# Mutations in a nanobody designed against prokineticin Bm8-e

Target, prokineticin Bm8-e from Bombina maxima: AVITGVCDRDAQCGSGTCCAASAFSRNIRFCVPLGNNGEECHPASHKVPYNGKRLSSLCPCNTGLTCPKSGEKFQCS

Starting nanobody, numbered sequentially along the chain: ELQLVESGGGLVQAGGSLTVSCAASGRLDNRYITAWSRQAPGKERELVAGILTNGETFYADTVKGRFTISRDNAKNTLYLQMNSLKPEDTAMYYCAAFKLRPGSGEPEAAYWGQGTQVTVSG

Here is the predicted structure of the unmutated complex.
Amino acid sequence: AVITGVCDRDAQCGSGTCCAASAFSRNIRFCVPLGNNGEECHPASHKVPYNGKRLSSLCPCNTGLTCPKSGEKFQCS
Amino acid sequence: ELQLVESGGGLVQAGGSLTVSCAASGRLDNRYITAWSRQAPGKERELVAGILTNGETFYADTVKGRFTISRDNAKNTLYLQMNSLKPEDTAMYYCAAFKLRPGSGEPEAAYWGQGTQVTVSG
Repeated sequence: AVITGVCDRDAQCGSGTCCAASAFSRNIRFCVPLGNNGEECHPASHKVPYNGKRLSSLCPCNTGLTCPKSGEKFQCS
Repeated sequence: ELQLVESGGGLVQAGGSLTVSCAASGRLDNRYITAWSRQAPGKERELVAGILTNGETFYADTVKGRFTISRDNAKNTLYLQMNSLKPEDTAMYYCAAFKLRPGSGEPEAAYWGQGTQVTVSG
């Protein structure tokens, strides 16, 4: 699976990953594994696959998980 | 503990070329995303170019086609060849070695050099 590859869109990444934006360069994106239990998430993230270029550095949560608010952050659970 | 030391910066005229180097105290291959970042006065630090753990390279759009990143694993040295330099390339150039945080495109702060200044006049 392509876990750390460079991409523009989800379709360029393997199963179980999304094409997330770099935290300090919006024009660089990496194929990143979907969030697992306890990992930070963004509640507005589009489901995989998203056809556009993601602006968020956070992938959606993995299958079977949701992105609820936990304290001051959103975390997969 | 990995230490990174940049060198090769200097003053160059617009349209010119310059190579900056980053010497590491240990192995870089297979362990880290290795990259060059830059920070100009009054601006945020930005990734310029990098090499993923699988060897794939990436470049910021502003430098693509003009800059080339490479790594000599035997010498534990990362290079950035900069061609067709422009005044807007003027910045402190930092070498970095890092891993991505789980579930995120956010670099985990691992190791940074002290920087080497590149100044493009003209």

All structures and outcomes described here are computed predictions, not laboratory measurements.

1. Mutating I to V at position 33 (CDR1) and L to F at position 100 (CDR3) is predicted to boost binding. V33 packs against target I3, whereas I33 has no stable partner. F100 keeps leucine's contact with target F30 and also reaches I3. The pair probably covers this hydrophobic patch more fully, and both mutations enter the working design.

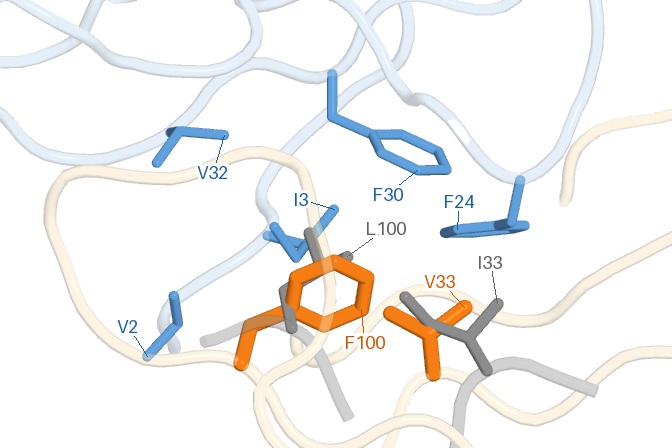
Binder positions 33 and 100 near target I3 and F30, with old side chains gray, new ones orange and target residues blue. In every panel, a dashed line is a polar contact in that particular model; some don't hold up in repeat predictions, and the text doesn't count them.

2. This round changes F to Q at position 58 (CDR2) and, in CDR3, F to Y at 98, P to Q at 102 and S to T at 104. The variant comes out far behind in the prediction and cannot be placed reliably. Polar glutamine may be a poor substitute for the F58 ring against target V6 and F30, though no mutation is tested alone.

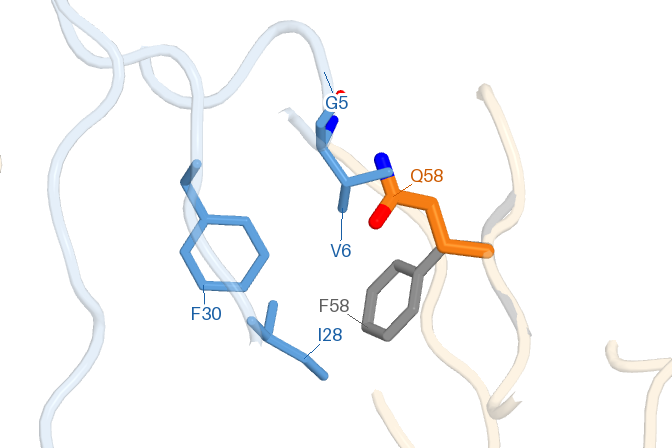
F to Q at position 58, overlaid on the earlier pose, near target V6, I28 and F30.

3. Changing T to M at position 53 (CDR2) and G to Y at position 105 (CDR3) is expected to hurt greatly. In the working design, T53 hydrogen-bonds to the backbone of target V2 and I3, and G105 forms a backbone hydrogen bond with target S57. The new pose is uncertain, but methionine lacks threonine's hydroxyl, and tyrosine may crowd the loop.

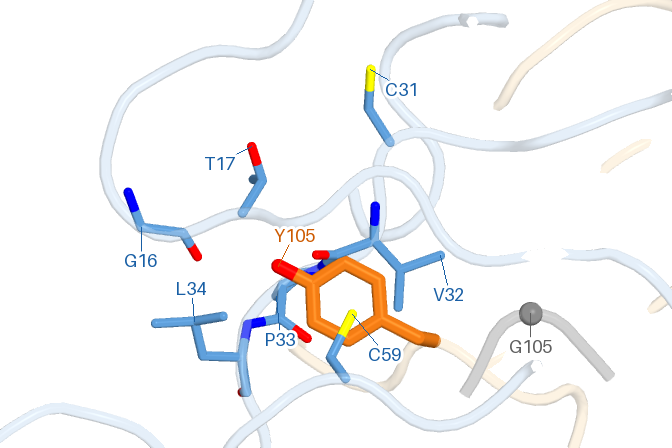
G to Y at position 105, overlaid on the earlier pose, near target V32, P33 and C59.

4. With F to W at position 98 and R to E at position 101, both in CDR3, the nanobody is predicted to bind much more weakly. F98 originally rests on target F24, and R101 on target E39. No dependable pose emerges; repulsion between glutamates and tryptophan's bulk are both plausible causes.

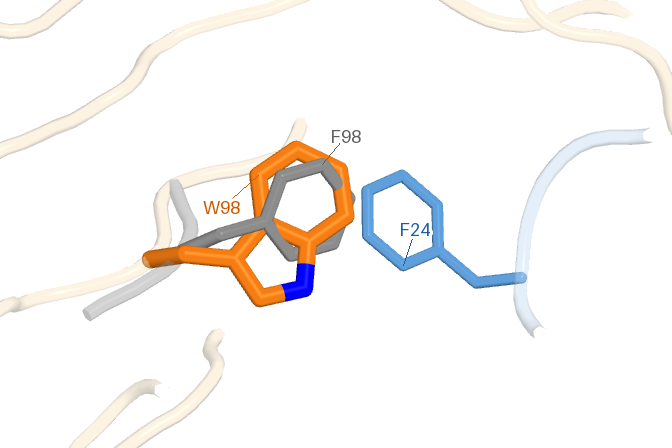
F to W at position 98, overlaid on the earlier pose, beside target F24.

5. The CDR3 mutations P to W at position 102 and E to Y at position 106 are predicted to diminish binding sharply. Beforehand, P102 grazes target V2, P33 to N36 and E39, while E106 lies against target A23. The variant's placement is unresolved, but losing a rigid proline and adding large rings could distort the loop.

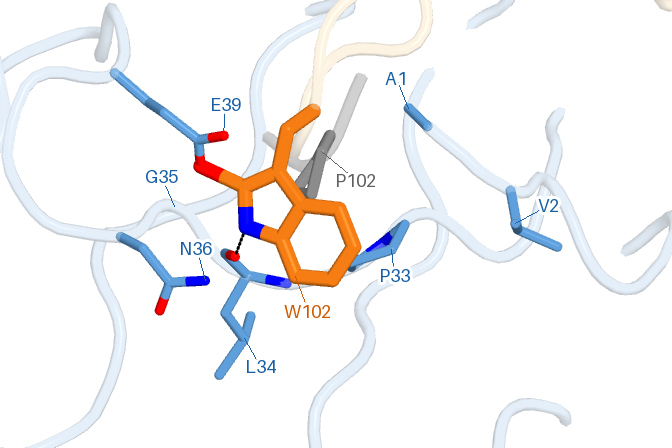
P to W at position 102 near target V2, P33 and E39.

6. Combining E to Y at position 56 (CDR2) with G to Q at position 105 is expected to hurt substantially. E56 only brushes target T4, so it has little contact to lose. A side chain at 105 may disturb the backbone bond to target S57, although there is no reliable pose to confirm this.

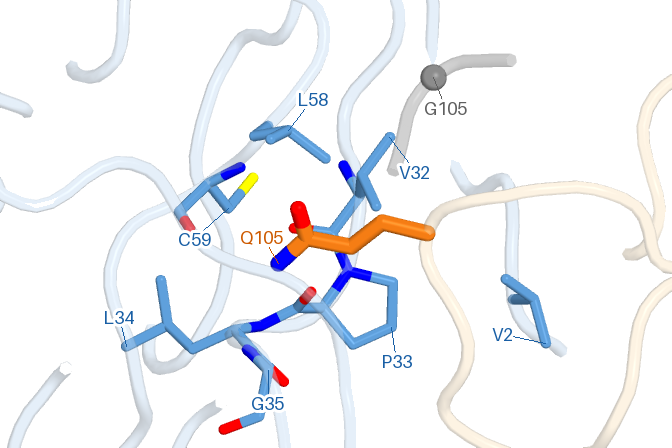
G to Q at position 105, overlaid on the earlier pose, near target V32, L58 and C59.

7. A variant with G to F at position 105 and E to D at position 106 comes out far behind in the prediction. Its contacts are uncertain. Phenylalanine may block the loop's close approach to target S57, and the shorter aspartate may reach target A23 less well.

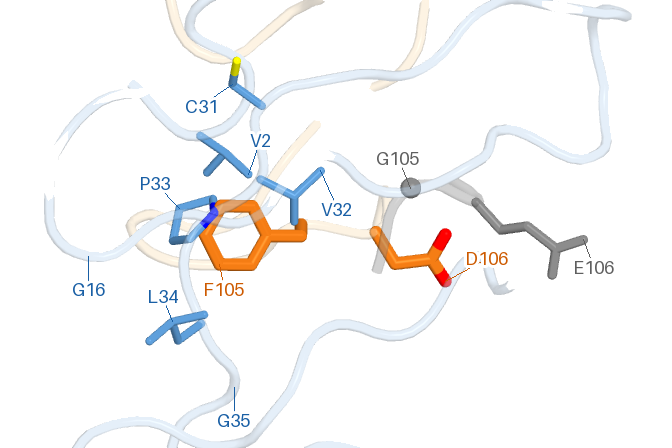
G to F at position 105 and E to D at 106, overlaid on the earlier pose, near target V32 and P33.

8. Mutating S to A at position 104 and G to Y at position 105 is predicted to diminish binding. S104 makes only glancing contact with target V32, S57 and L58. The variant has no trustworthy pose, but the recurring losses suggest that position 105 needs glycine's small size or backbone freedom.

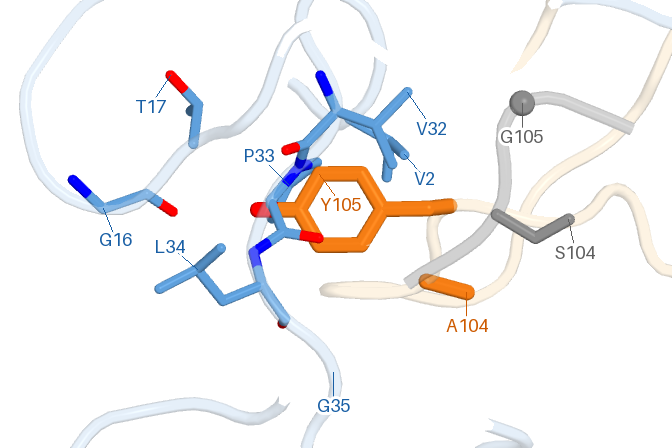
S to A at position 104 and G to Y at 105, overlaid on the earlier pose, near target V32 and L34.

9. This round combines L to Y at position 52 (CDR2), T to F at 53, F to M at 58 and F to Y at 100. The result is predicted to bind far more weakly. In the working design, L52, F58 and F100 surround target F30, while T53 bonds to the target backbone. Reshaping them together may spoil that fit, though the new arrangement is unresolved.

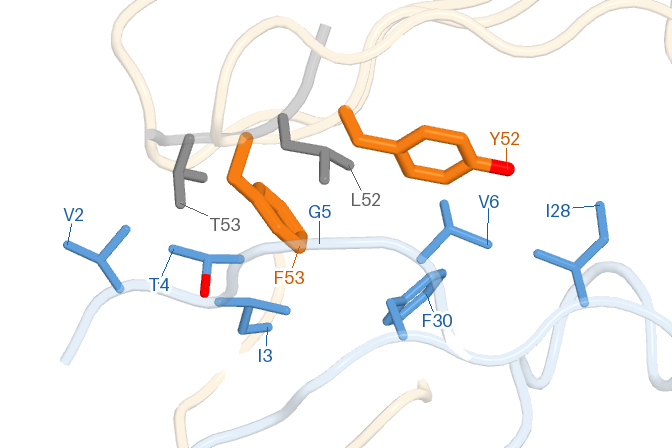
L to Y at position 52 and T to F at 53 near target V2, I3 and F30.

10. Changing T to F at position 53 and G to M at position 105 is expected to hurt badly. The original small residues hydrogen-bond to the target backbone, T53 at V2 and I3, and G105 at S57. Bulky nonpolar replacements could disrupt both sites, and no clear pose results.

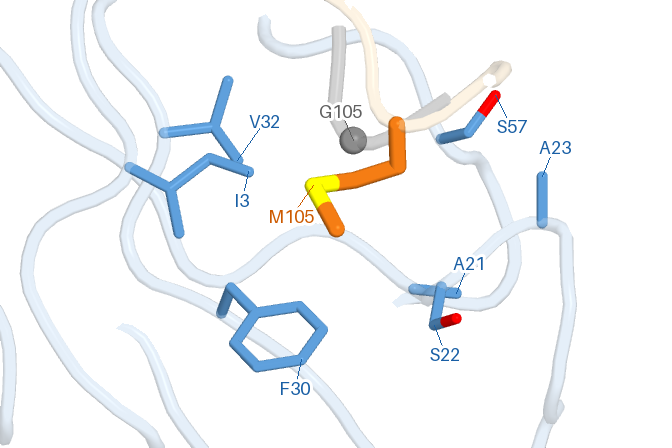
G to M at position 105 near target F30, V32 and S57.

11. The mutations V to I at position 33, T to R at 53, F to Y at 98 and F to L at 100 are predicted to diminish binding greatly. The variant cannot be positioned with confidence. Reversing round 1 probably sacrifices packing against target I3, and arginine may not reproduce the hydrogen bonds of T53. The working design remains that of round 1.

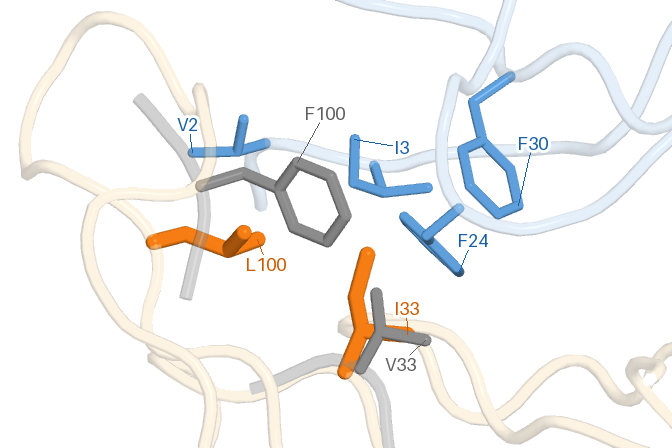
V to I at position 33 and F to L at 100, overlaid on the earlier pose, near target I3 and F30.

12. With E to Q at position 56 and F to Y at position 98, the nanobody is predicted to bind much more tightly. Where E56 skims target T4, Q56 hydrogen-bonds to the backbone of target V6, plausibly because its amide can donate a hydrogen bond. Y98 retains the packing against target F24, so tyrosine alone is unlikely to explain rounds 2 and 11. Elsewhere, binder N30, F58 and D61 gain contacts with target A1, F24 and N27, respectively. Binder E44 loses its salt bridge to target R26, and binder L47 and L52 lose packing against target I28 and F30. Both mutations are carried forward.

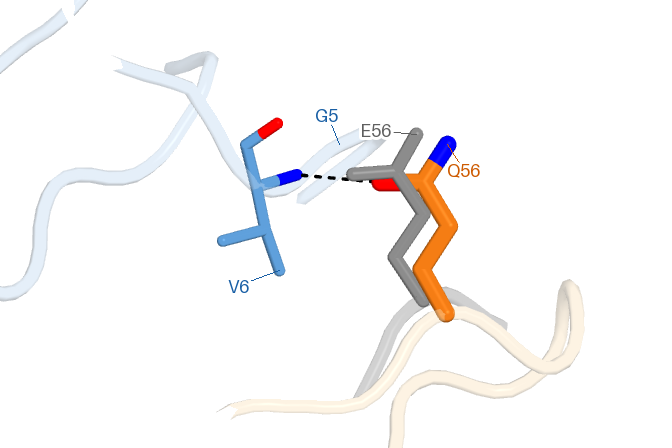
E to Q at position 56 near target G5 and V6, with the old binder overlaid on the new pose.

13. The CDR3 mutations P to F at position 102 and G to I at position 103 are expected to hurt severely. In the working design, P102 rests against target P33, and G103 forms backbone hydrogen bonds with target P33 and C59. The proline-glycine pair probably shapes the loop for these contacts; the variant's pose is uncertain.

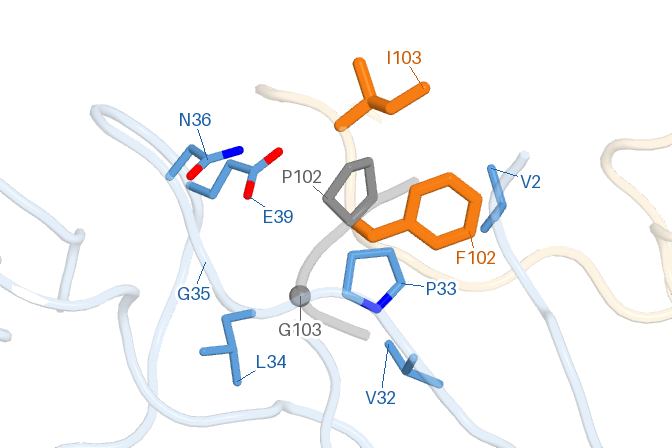
P to F at position 102 and G to I at 103 near target V32, P33 and L34.

14. This round changes N to S at position 30 and T to M at 34 (CDR1), Y to G at 59 (CDR2) and E to V at 106. The variant comes out ahead in the prediction. S30 keeps the contact with target A1 and adds a backbone hydrogen bond to target V2, against which binder R31 now packs. V106 holds target A23 but gives up S57. Before and after, position 34 has no stable partner and position 59 only grazes target I28. A closer grip on the target's N-terminus may outweigh the lost contacts of binder D61 with target N27 and binder F100 with target F24. All four mutations join the working design.

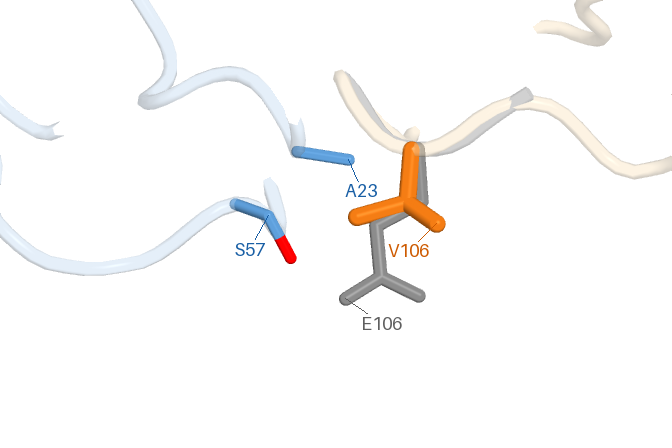
E to V at position 106 near target A23 and S57.

15. Mutating R to E at position 101 and G to L at position 105 is predicted to diminish binding steeply. The salt bridge from R101 to target E39 disappears, and E101 finds no steady partner. L105 trades the backbone bond to target S57 for packing against I3, A20, F30 and V32. Despite this and other new packing, CDR1 loses contacts with target V2 and I3, suggesting that the variant sits differently.

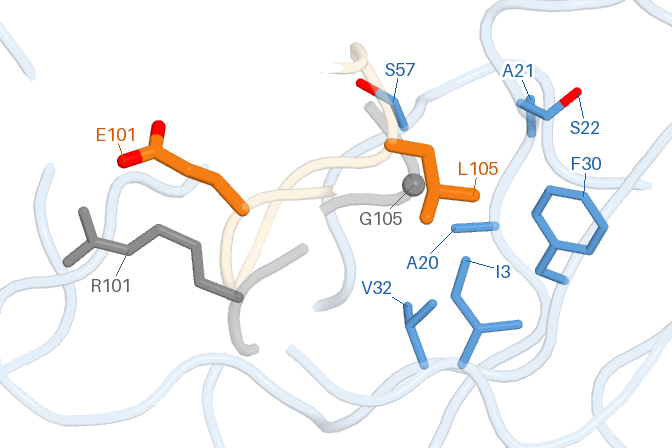
R to E at position 101 and G to L at 105, with target F30, V32 and S57.

16. A variant with L to T at position 28 (CDR1), T to R at 53, F to L at 100 and R to K at 101 is predicted to bind far more weakly. L100 keeps target I3 but loses V2 and F30. K101, though still positive, loses the salt bridge to target E39 and merely brushes A1. R53 gives up threonine's light touch on target A1, and binder position 28 has no stable contact either way. New contacts by binder L52 and G105 apparently do not offset these losses and a loosened CDR1. The working design is unchanged.

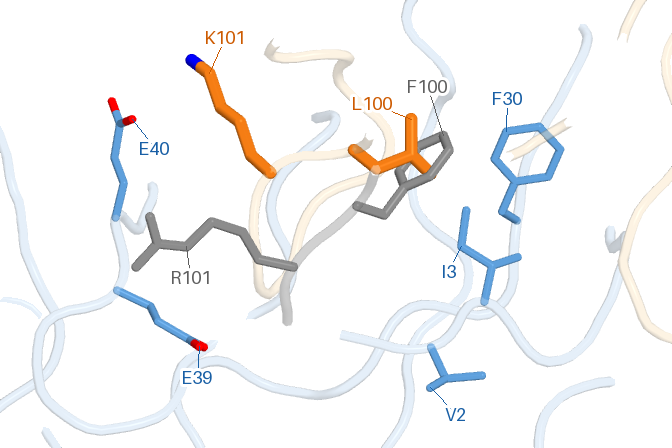
F to L at position 100 and R to K at 101 near target I3, F30 and E39.

The best design, which carries the mutations of rounds 1, 12 and 14, has a confidently modelled interface and is predicted to bind much more tightly than the start.

Final nanobody: ELQLVESGGGLVQAGGSLTVSCAASGRLDSRYVMAWSRQAPGKERELVAGILTNGQTFGADTVKGRFTISRDNAKNTLYLQMNSLKPEDTAMYYCAAYKFRPGSGVPEAAYWGQGTQVTVSG

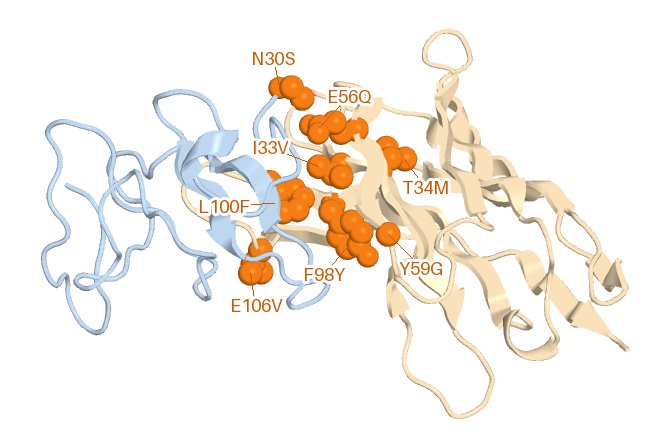
The final complex, with the target pale blue, the binder pale orange and side chains that differ from the start as orange spheres.

The predictions favor hydrophobic cover for target V2, I3, V6, F24 and F30, supplied by aromatic F58, Y98 and F100 and aliphatic V33, L47 and L52. They also favor hydrogen bonds to the target backbone: from the main chain at S30 to V2, and from the amide-bearing N54 and Q56 to T4 and V6. In CDR3, the preferred arrangement has arginine at 101 facing target E39, proline at 102 against P33, and glycines at 103 and 105 bonding to the backbone of P33, C59 and S57.

The predictions argue against larger residues at binder positions 53, 102, 103 and especially 105, and against replacing F58, F100 or R101. Because every round combines mutations, these single-position preferences remain inferences.